# A Two-Helix Minibinder on a DUF3558 Domain Protein from Thiothrix

Target, a DUF3558 domain-containing protein from Thiothrix: MKKYNKIFATVFFLTLLPLSACGKGATEPQAEKASEIKPVDVCNLLTQVEVDSLFGKSVGAGKPDSAVPHVQGCIWPATGIPSFILQVLPAPASVHSSIDPGESYQVIDLEGLGDQAAVAIQQANPQYGTATGVAILGLAKGDYMVTLSPVRLDIQESSPQFELLKKLANNAVQKL

Starting binder, a 63-residue minibinder: MSEKEKKRKELKKELFKLFFKLIIYLQIILENKENGNEEAKEKFKKLYDEALEAYKKVLKELE

Backbone model:
């Protein structure tokens, strides 16, 4: 088929090692001293019905990911190319500033969600091959922040899927 | 707030920024791979690798 599928699979195995580290368990012994969050079963923070609704189809169970210290996550689908990532972090002082990568993103505060919430909107940049869309939604409540990253789901701020994304963030953080 | 607590808070802020750069760079890598823009994909893979190394260094300093 298209050669991009072959290149994509190769790059993703290399770039996914930090996110889904087979055999990286031995490199995390130092993380437990610096961790301020108890272990969380992140894949259970959303039901399968909830995740399937976001995708608009059945996508099966997610895959747990703890490759990045102090960040616990779940990736859907469990195999192949990641499309949606849910992560749990310690609550930051400011969600807005925490999810602001700077260039080419607009961060918007979201009212009425948790203690603080914000969304980072990627701006189209043809030179970098990027399109406008939701990049990260962050929601903090109590000691935790959840982040929802539709890395391969095209969700626009004006779409019904964005309202669903906000609802899922709230449902996930309430189980913490 | 003590100087030790101030330093620790600043390091945690930097750690969050680096972590979210990893997510952003991953998304850009995926978009350019799908579009067939190999030059941009490789550029952002390099940025991803650099951010991951910086993340690990900041984390080690938090110990």
């Amino acid at each position: 088929m298209k050669k991009y599928n072959k290149i994509f699979a190769t790059v993703f195995f290399l770039t996914l090692l930090p996110l889904s580290a087979c055999g990286k368990g031995a490199t995390e012994p130092q993380a437990e001293k610096a961790s301020e969050i108890k272990p969380v079963d992140v894949c259970n923070l959303l039901t399968q019905v909830e995740v399937d609704s976001l995708f608009g189809k059945s996508v099966g169970a997610g895959k747990p990911d703890s490759a990045v210290p102090h960040v616990q996550g779940c990736i859907w689908p469990a195999t192949g190319i990641p499309s949606f990532i849910l992560q749990v972090l310690p609550a930051p002082a400011s969600v807005h500033s925490s999810i602001d990568p700077g260039e080419s993103y607009q961060v918007i505060d979201l009212e009425g969600l948790g203690d603080q919430a914000a969304v980072a909107i990627q701006q189209a940049n043809p030179q970098y091959g990027t399109a406008t869309g939701v990049a990260i939604l962050g929601l903090a409540k109590g000691d935790y922040m959840v982040t929802l990253s539709p890395v391969r789901l095209d969700i626009q701020e004006s779409s019904p899927q964005f309202e669903l994304l906000k609802k899922l963030a709230n449902n996930a953080v309430q189980k913490l | 707030m003590s100087e030790k607590e101030k330093k620790r808070k600043e390091l945690k802020k930097e750690l969050f920024k680096l972590f979210f750069k990893l997510i952003i760079y991953l998304q850009i890598i995926l978009e350019n791979k799908e579009n067939g823009n190999e030059e941009a994909k490789e550029k952002f893979k390099k940025l991803y690798d650099e951010a991951l190394e910086a993340y690990k260094k900041v984390l080690k300093e938090l110990e």

## The site and the starting contacts

Every structure and outcome below is computed, a prediction resting on a model's own scoring of the interface; nothing was measured.

The target offers a mostly nonpolar surface. Its strands contribute I85, Q87, L89, P90, I136, M145 and T147, and a short helix adds S98 and I99. Around these lie loops with more polar character, including Y128, G129, R152 and D154, and a separate loop carries V68, P69 and H70.

The binder's helix 1 supplied most of the starting contacts. Its F16, F19, F20, I23 and I24 lay on the nonpolar surface, while E31, N32 and E34 faced the polar loops. Helix 2 added F44 against the target's Y128, and Y55 and L59 against the P69 loop.

## The first turns of helix 1

The first variant paired R8H with K21T, both on helix 1. The target was predicted to associate with it far less readily than with the parent sequence, which was kept. R8 had no steady target contact and K21 only grazed the target's P101. The model could not place this variant with confidence, and the old contacts do not explain so large a drop.

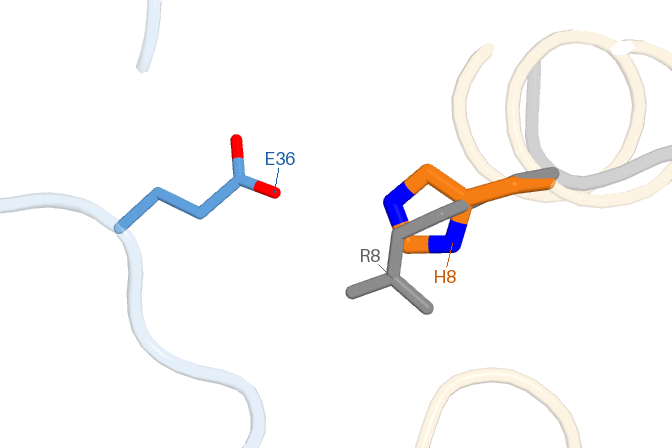
The R8H variant laid onto the earlier design's pose, with the old side chain gray, the new one orange and the target's E36 blue. The close-ups each come from a single predicted structure, whose polar contacts are dashed; a bond that most other predictions lack is treated as absent in the text.

F16Y + K33E, computed against the parent sequence, came out strongly positive for binding, and both swaps were carried forward. F16 had packed against the target's L89, P90, P92 and M145. Y16 still packed on L89, P92 and M145, and its side chain now hydrogen-bonded to the backbone of P90. K33 gave up a contact with the target's Y4, and E33 made none. The tyrosine probably helped by adding a polar contact to an aromatic one, though the two swaps were not separated.

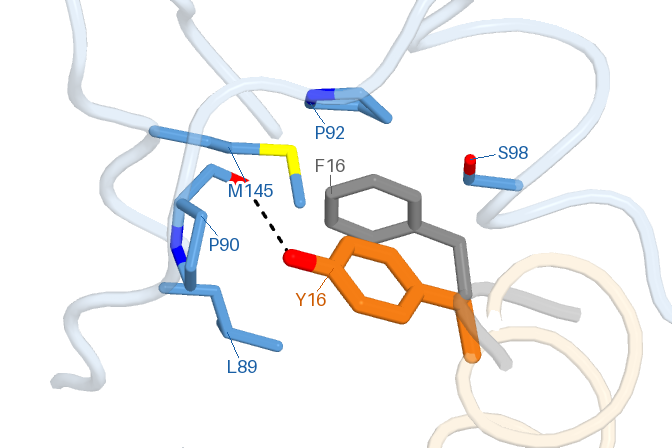
Close-up of F16Y with the target's L89, P90, P92, S98 and M145.

With F19Y + E63S, engagement with the target was expected to be preserved, about level with the parent sequence, which stayed in place. F19 had packed on the target's V68, V71 and Q87. Y19 lost V68, kept the other two and gained a hydrogen bond to Q87, a trade that may roughly balance. Residue 63, at the binder's C-terminal end, touched nothing before or after.

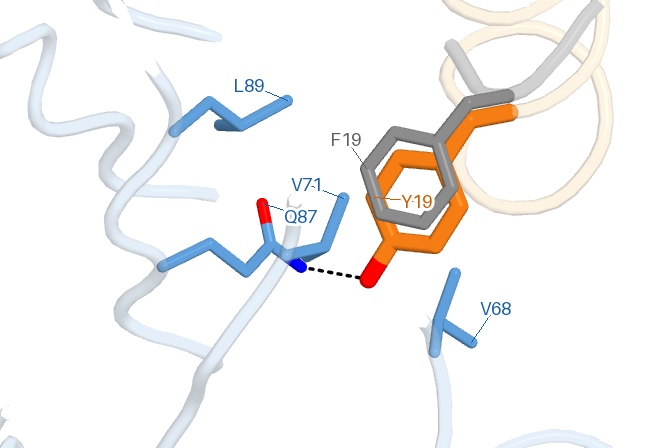
Close-up of F19Y with the target's V68, V71, Q87 and L89.

## The middle of helix 1 and the R152 loop

Variant I23D + I28S + L30D + K43Q, scored against the target, showed a large predicted loss in affinity, and the parent sequence was retained. I23 had packed on the target's I136, I28 on T130, and L30 on I81, V151 and R152; K43, on helix 2, had only grazed Q127. No trustworthy pose came back. Placing two acids and a small polar residue where nonpolar side chains had packed is a likely reason, but the four swaps cannot be ranked.

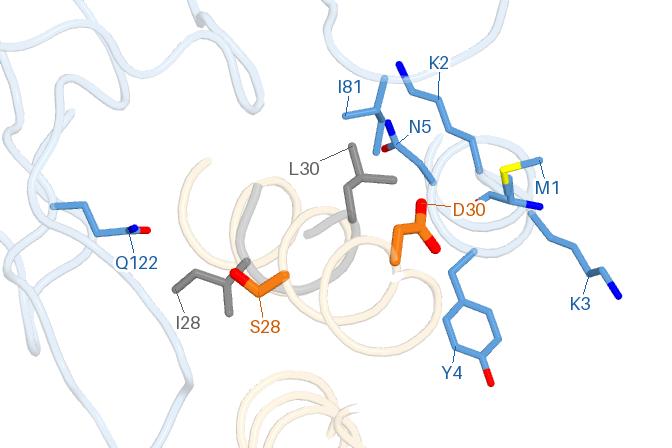
Close-up of L30D and I28S with the target's M1, K2, K3, Y4, N5, I81 and Q122.

The Q27N + E34I variant was predicted to associate less readily with the target than the parent sequence did, so it was dropped. N27 kept the contact with the target's V151 and gained a hydrogen bond to Q122, but lost A135. E34 had formed a salt bridge with the target's R152; I34 merely packed against that arginine. Losing the charge pairing plausibly mattered, though Q27N may have contributed. L30 also picked up a contact with the target's F8.

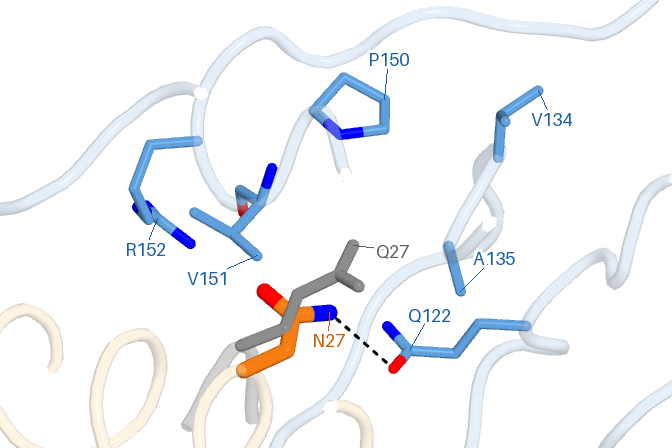
Close-up of Q27N with the target's Q122, V134, A135, P150, V151 and R152.

## The edge of helix 2 and the position facing Q122

E38K + E42D, computed against the parent sequence, was flat for binding, and the parent sequence stood. Both residues sit on helix 2, and neither had a steady target contact before or after. The result fits positions that lie outside the interface.

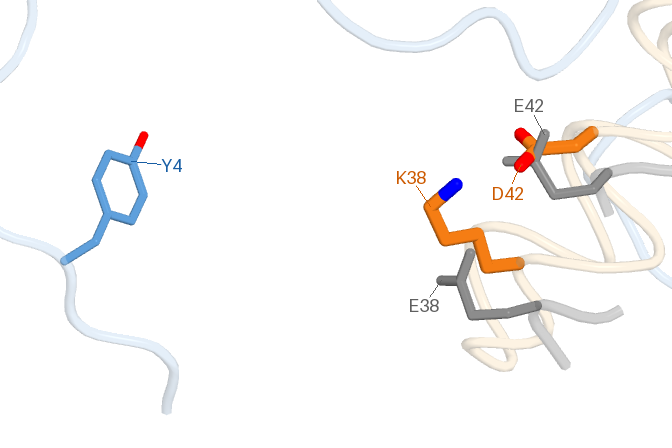
Close-up of E38K and E42D with the target's Y4.

If the binder took on E31R + E63S, its engagement with the target would likely be preserved; neither swap was carried forward. E31 had hydrogen-bonded to the target's Q122 and to the backbone of A131, and had packed on T130. R31 instead hydrogen-bonded to the backbone of L153. N32 lost its packing on G129, while L30 gained F8. One set of polar contacts seems to have stood in for another, and residue 63 again touched nothing.

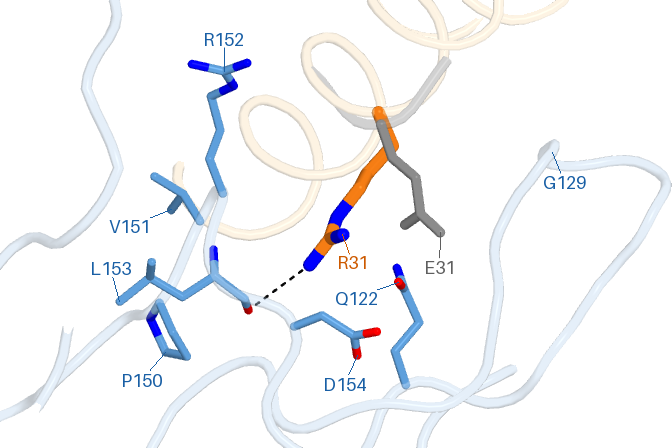
Close-up of E31R with the target's Q122, G129, P150, V151, R152, L153 and D154.

## The pocket around I99 and I136

Variant K17I + F20I, scored against the target, gave a predicted loss in affinity, and the parent sequence remained. F20 had packed on the target's L89, I99, I136, M145 and T147; I20 reached only I99 and P101. K17's slight contact with S97 and S98 disappeared, and F19 let go of V68. New contacts from L26, I29 and L30 to the target's F8 and Y4 did not make up the difference. The smaller side chain at position 20 probably filled the pocket less well.

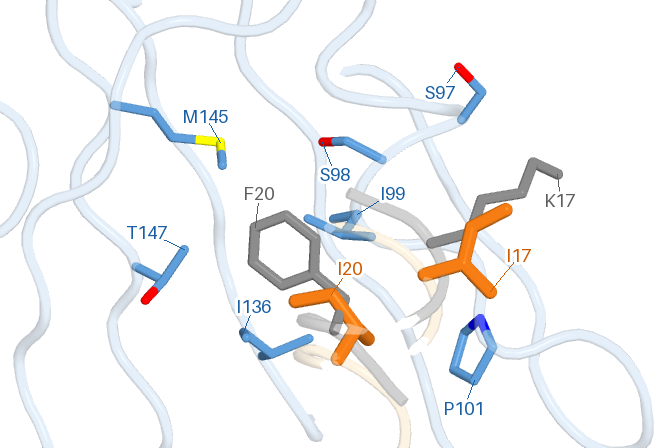
Close-up of F20I and K17I with the target's S97, S98, I99, P101, I136, M145 and T147.

The F20W + F44W variant was predicted to associate far less readily with the target than the parent sequence, which was kept. W20 packed on the target's I99, P101, A120 and I136 and hydrogen-bonded to the backbone of I99, but lost L89, M145 and T147. W44 still packed on Y128. Tryptophan's bulk may suit this pocket poorly, though the contacts alone do not account for the size of the drop.

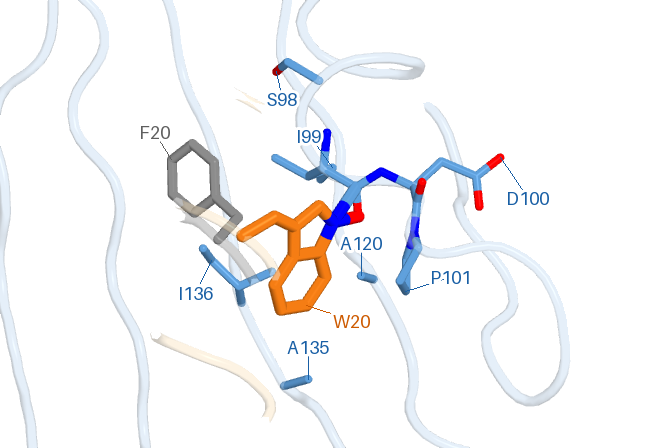
Close-up of F20W with the target's S98, I99, D100, P101, A120, A135 and I136.

## Both helices, from I85 to the P69 loop

L26I + I28Y + E31L + Y55V, computed against the parent sequence, was strongly negative for binding and went no further. L26 had grazed the target's I85, and I28 had packed on T130. E31 had bonded to Q122 and the A131 backbone, and Y55 had packed on V68 and hydrogen-bonded to the backbone of P69. The model gave no dependable pose. Leucine and valine side chains cannot replace those hydrogen bonds, which may be part of the reason.

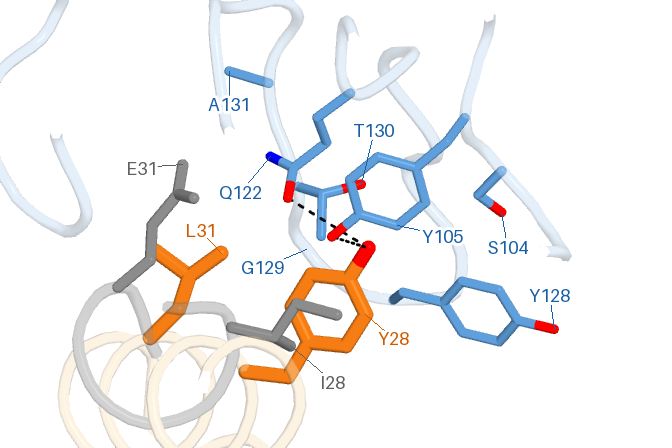
Close-up of I28Y and E31L with the target's S104, Y105, Q122, Y128, G129, T130 and A131.

With I23M + F44H, engagement with the target would likely be preserved, and the parent sequence was left unchanged. I23 had packed on the target's I136; M23 packed on I85 and Q87. H44 kept F44's contact with Y128. Nearby, F20 gained D100 and A120 but lost M145 and T147, F19 lost V68, and K56 gained P69. Methionine is also nonpolar, so it could plausibly serve on this surface.

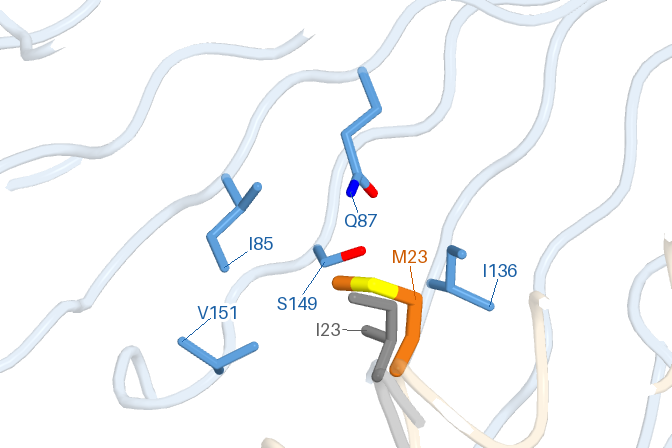
Close-up of I23M with the target's I85, Q87, I136, S149 and V151.

## Q27 and its neighbors along helix 1

Variant Q27F + K45F, scored against the target, showed a large predicted loss in affinity, and the parent sequence held. Q27 had packed on the target's A135 and V151; F27 packed on S149 and V151. F45, on helix 2, grazed the target's I7 just as K45 had, and L30 lost R152. A bulky nonpolar ring may be a poor substitute for the glutamine, but these modest contact changes do not explain the scale of the loss.

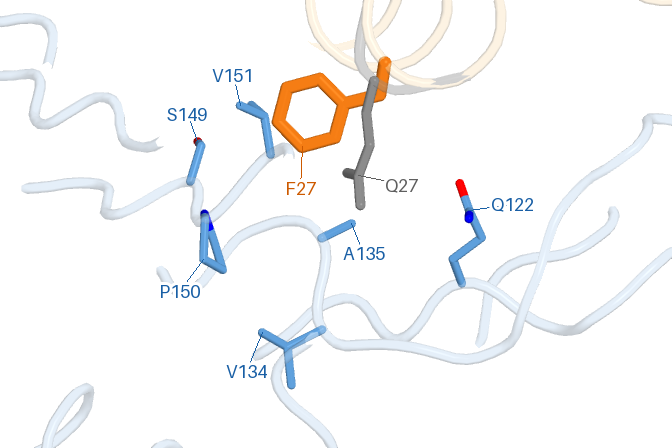
Close-up of Q27F with the target's Q122, V134, A135, S149, P150 and V151.

The L30Y + E33D + E34Q + F44Q variant was predicted to associate far less readily with the target than the parent sequence, which was retained. Y30 kept L30's contacts with I81, V151 and R152 and added P82. D33 grazed I81. Q34 exchanged the salt bridge with R152 for a hydrogen bond, and Q44 only brushed Y128. The binder shifted, and N32 lost its hydrogen bond to the Y128 backbone. Weaker charge pairing at R152 is one plausible contributor among four swaps.

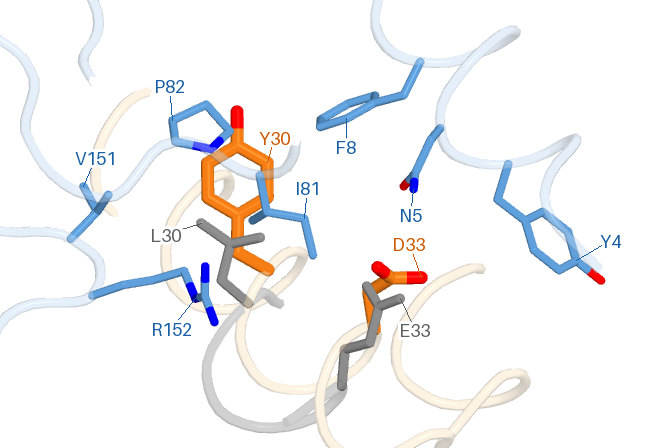
Close-up of L30Y and E33D with the target's Y4, N5, F8, I81, P82, V151 and R152.

L26T + Q27Y + N32I + E33Y, computed against the parent sequence, was strongly negative for binding and was set aside. T26 packed on the target's V11, Y33 on I7, and Y27 on V151 and R152, with a hydrogen bond to the V151 backbone. I32 packed on Y128 but could not keep N32's side-chain hydrogen bond to that residue's backbone, a likely cost. The pose also moved, and Y55 and L59 lost contacts with V68 and P69 respectively.

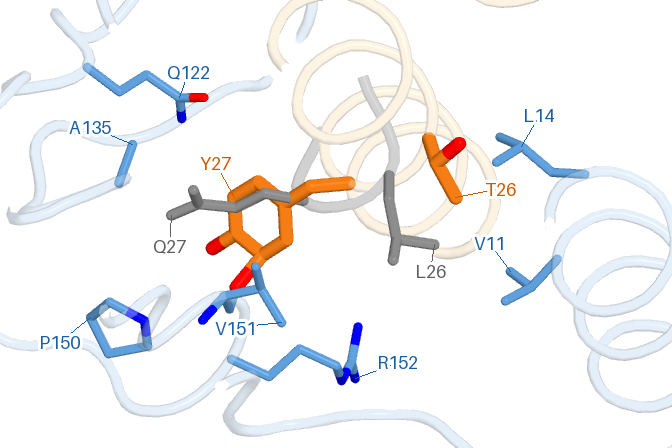
Close-up of Q27Y and L26T with the target's V11, L14, Q122, A135, P150, V151 and R152.

## R31, M40 and the loop from Y128 to D154

If the binder took on E31R + E38K + A40M + E63S, its engagement with the target would likely be enhanced, and all four swaps were carried forward. R31 formed a salt bridge with the target's D154, packed on R152 and hydrogen-bonded to the backbone of V151. M40, on helix 2, packed on Y128, where A40 had only grazed the loop. Positions 38 and 63 still touched nothing. E31R + E63S had been flat earlier, so the larger nonpolar side chain at 40 may have helped, but no variant tested it alone.

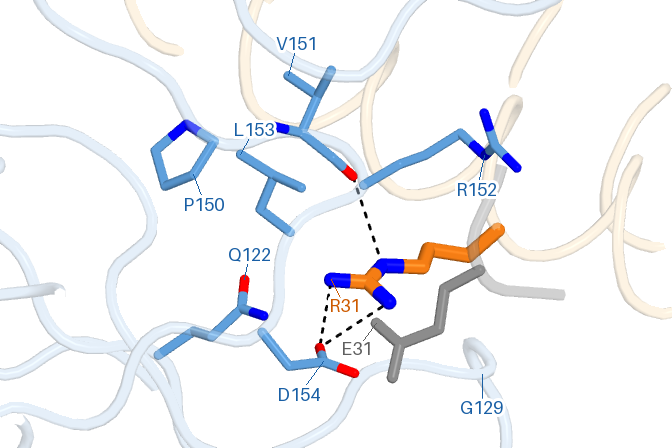
Close-up of E31R with the target's Q122, G129, P150, V151, R152, L153 and D154.

Variant Q27E + I28K + E33A + N35T, scored against the target, gave a large predicted loss in affinity, and the parent sequence stayed. Q27 had by then hydrogen-bonded to the target's Q122 and packed on V151, and I28 had packed on Y128. E33 and N35 made only slight contacts. No reliable pose was returned. New charges at 27 and 28, where neutral side chains had packed, are a plausible cause.

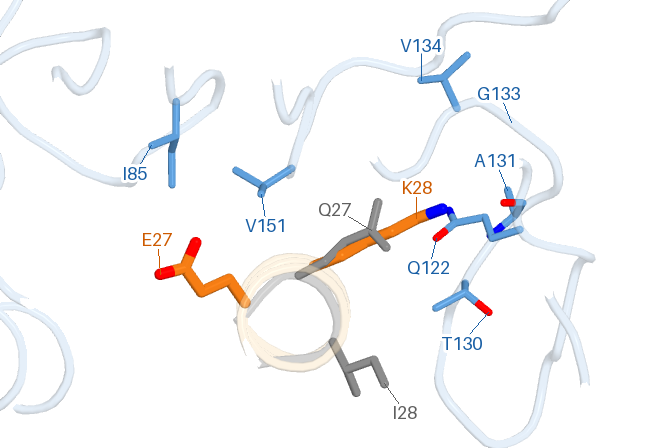
Q27E and I28K laid onto the earlier design's pose, with the target's I85, Q122, T130, A131, G133, V134 and V151.

## From Y16 to the P69 loop

The Y16H + R31H + K38R + L59I variant was predicted to associate far less readily with the target than the parent sequence, which remained in place. H16 kept the hydrogen bond to the P90 backbone and the packing on P92 and S98, but lost L89 and M145. H31 bonded to the G129 backbone and gave up the salt bridge with D154. I59 kept P69 but lost H70, and R38 touched nothing. The shifted pose had lost both nonpolar and charged contacts, which probably counted together.

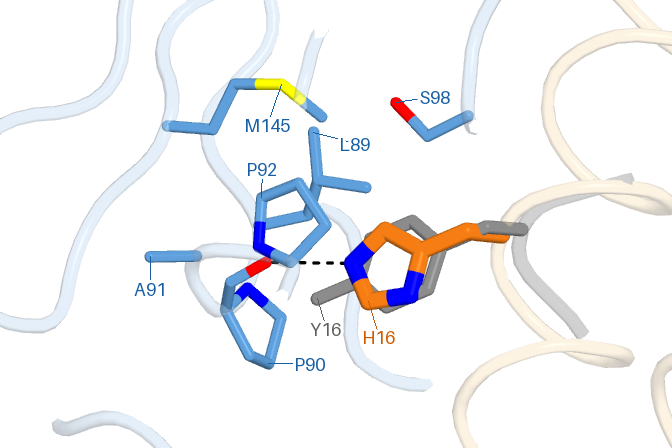
Close-up of Y16H with the target's L89, P90, A91, P92, S98 and M145.

I23M + L47K, computed against the parent sequence, was positive for binding, and both swaps were carried forward. M23 again exchanged the target's I136 for I85 and Q87. Position 47, on helix 2, had no steady target contact with either residue. I23M had been flat alongside F44H, so the gain may reflect L47K, the absence of F44H or the changed background; the contacts do not settle it.

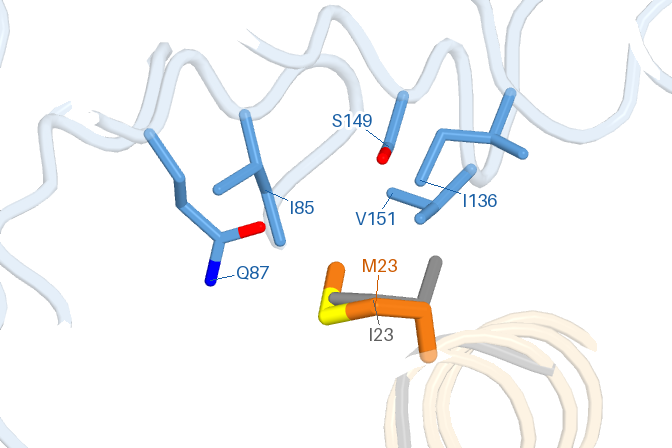
Close-up of I23M with the target's I85, Q87, I136, S149 and V151.

This last variant was the best of the run, predicted to bind far better than the starting design. It carries F16Y, I23M, E31R, K33E, E38K, A40M, L47K and E63S.

Final design: MSEKEKKRKELKKELYKLFFKLMIYLQIILRNEENGNKEMKEKFKKKYDEALEAYKKVLKELS

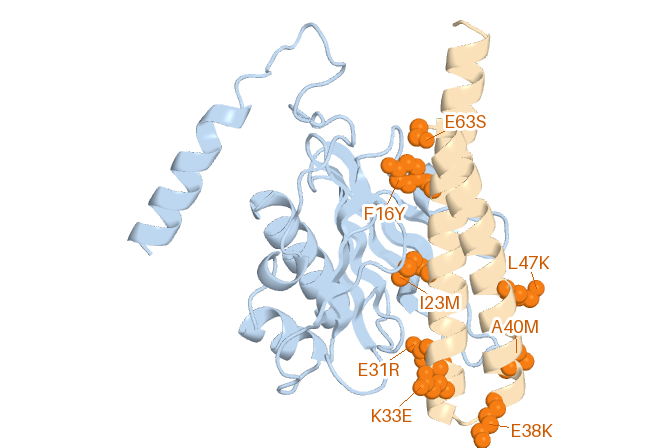
The whole final complex, with the target pale blue, the binder pale orange and the side chains that differ from the start shown as orange spheres.

## What this target wants from a binder

The predictions favor a helix 1 that lays nonpolar side chains across the target's strands. Position 16 suits an aromatic ring that can also hydrogen-bond to the P90 backbone, as tyrosine does. Position 20 favors phenylalanine: isoleucine and tryptophan both appeared in weaker variants. Position 19 accepted phenylalanine or tyrosine, and position 23 isoleucine or methionine. Leucine at 30 is the safe choice, since aspartate and tyrosine there came only in losing combinations.

Toward the polar loops, the predictions favor keeping E34 opposite the target's R152, because neither isoleucine nor glutamine there came with a good result. Position 31 worked with glutamate or arginine, and arginine can pair with D154; leucine and histidine appeared only in poor variants. Q27 and N32 are best left alone, as every variant that replaced either one lost ground.

On helix 2, M40 and F44 face the Y128 region, while Y55 and L59 hold the P69 loop. Histidine was tolerated at 44. Positions 38, 42 and 63 made no steady contact and look permissive.

What to avoid is charge on the nonpolar face, and several simultaneous changes to contact residues. Most of these lessons come from grouped swaps, so they remain tentative, and the R8H + K21T result warns that a residue with little visible contact is not always free to change.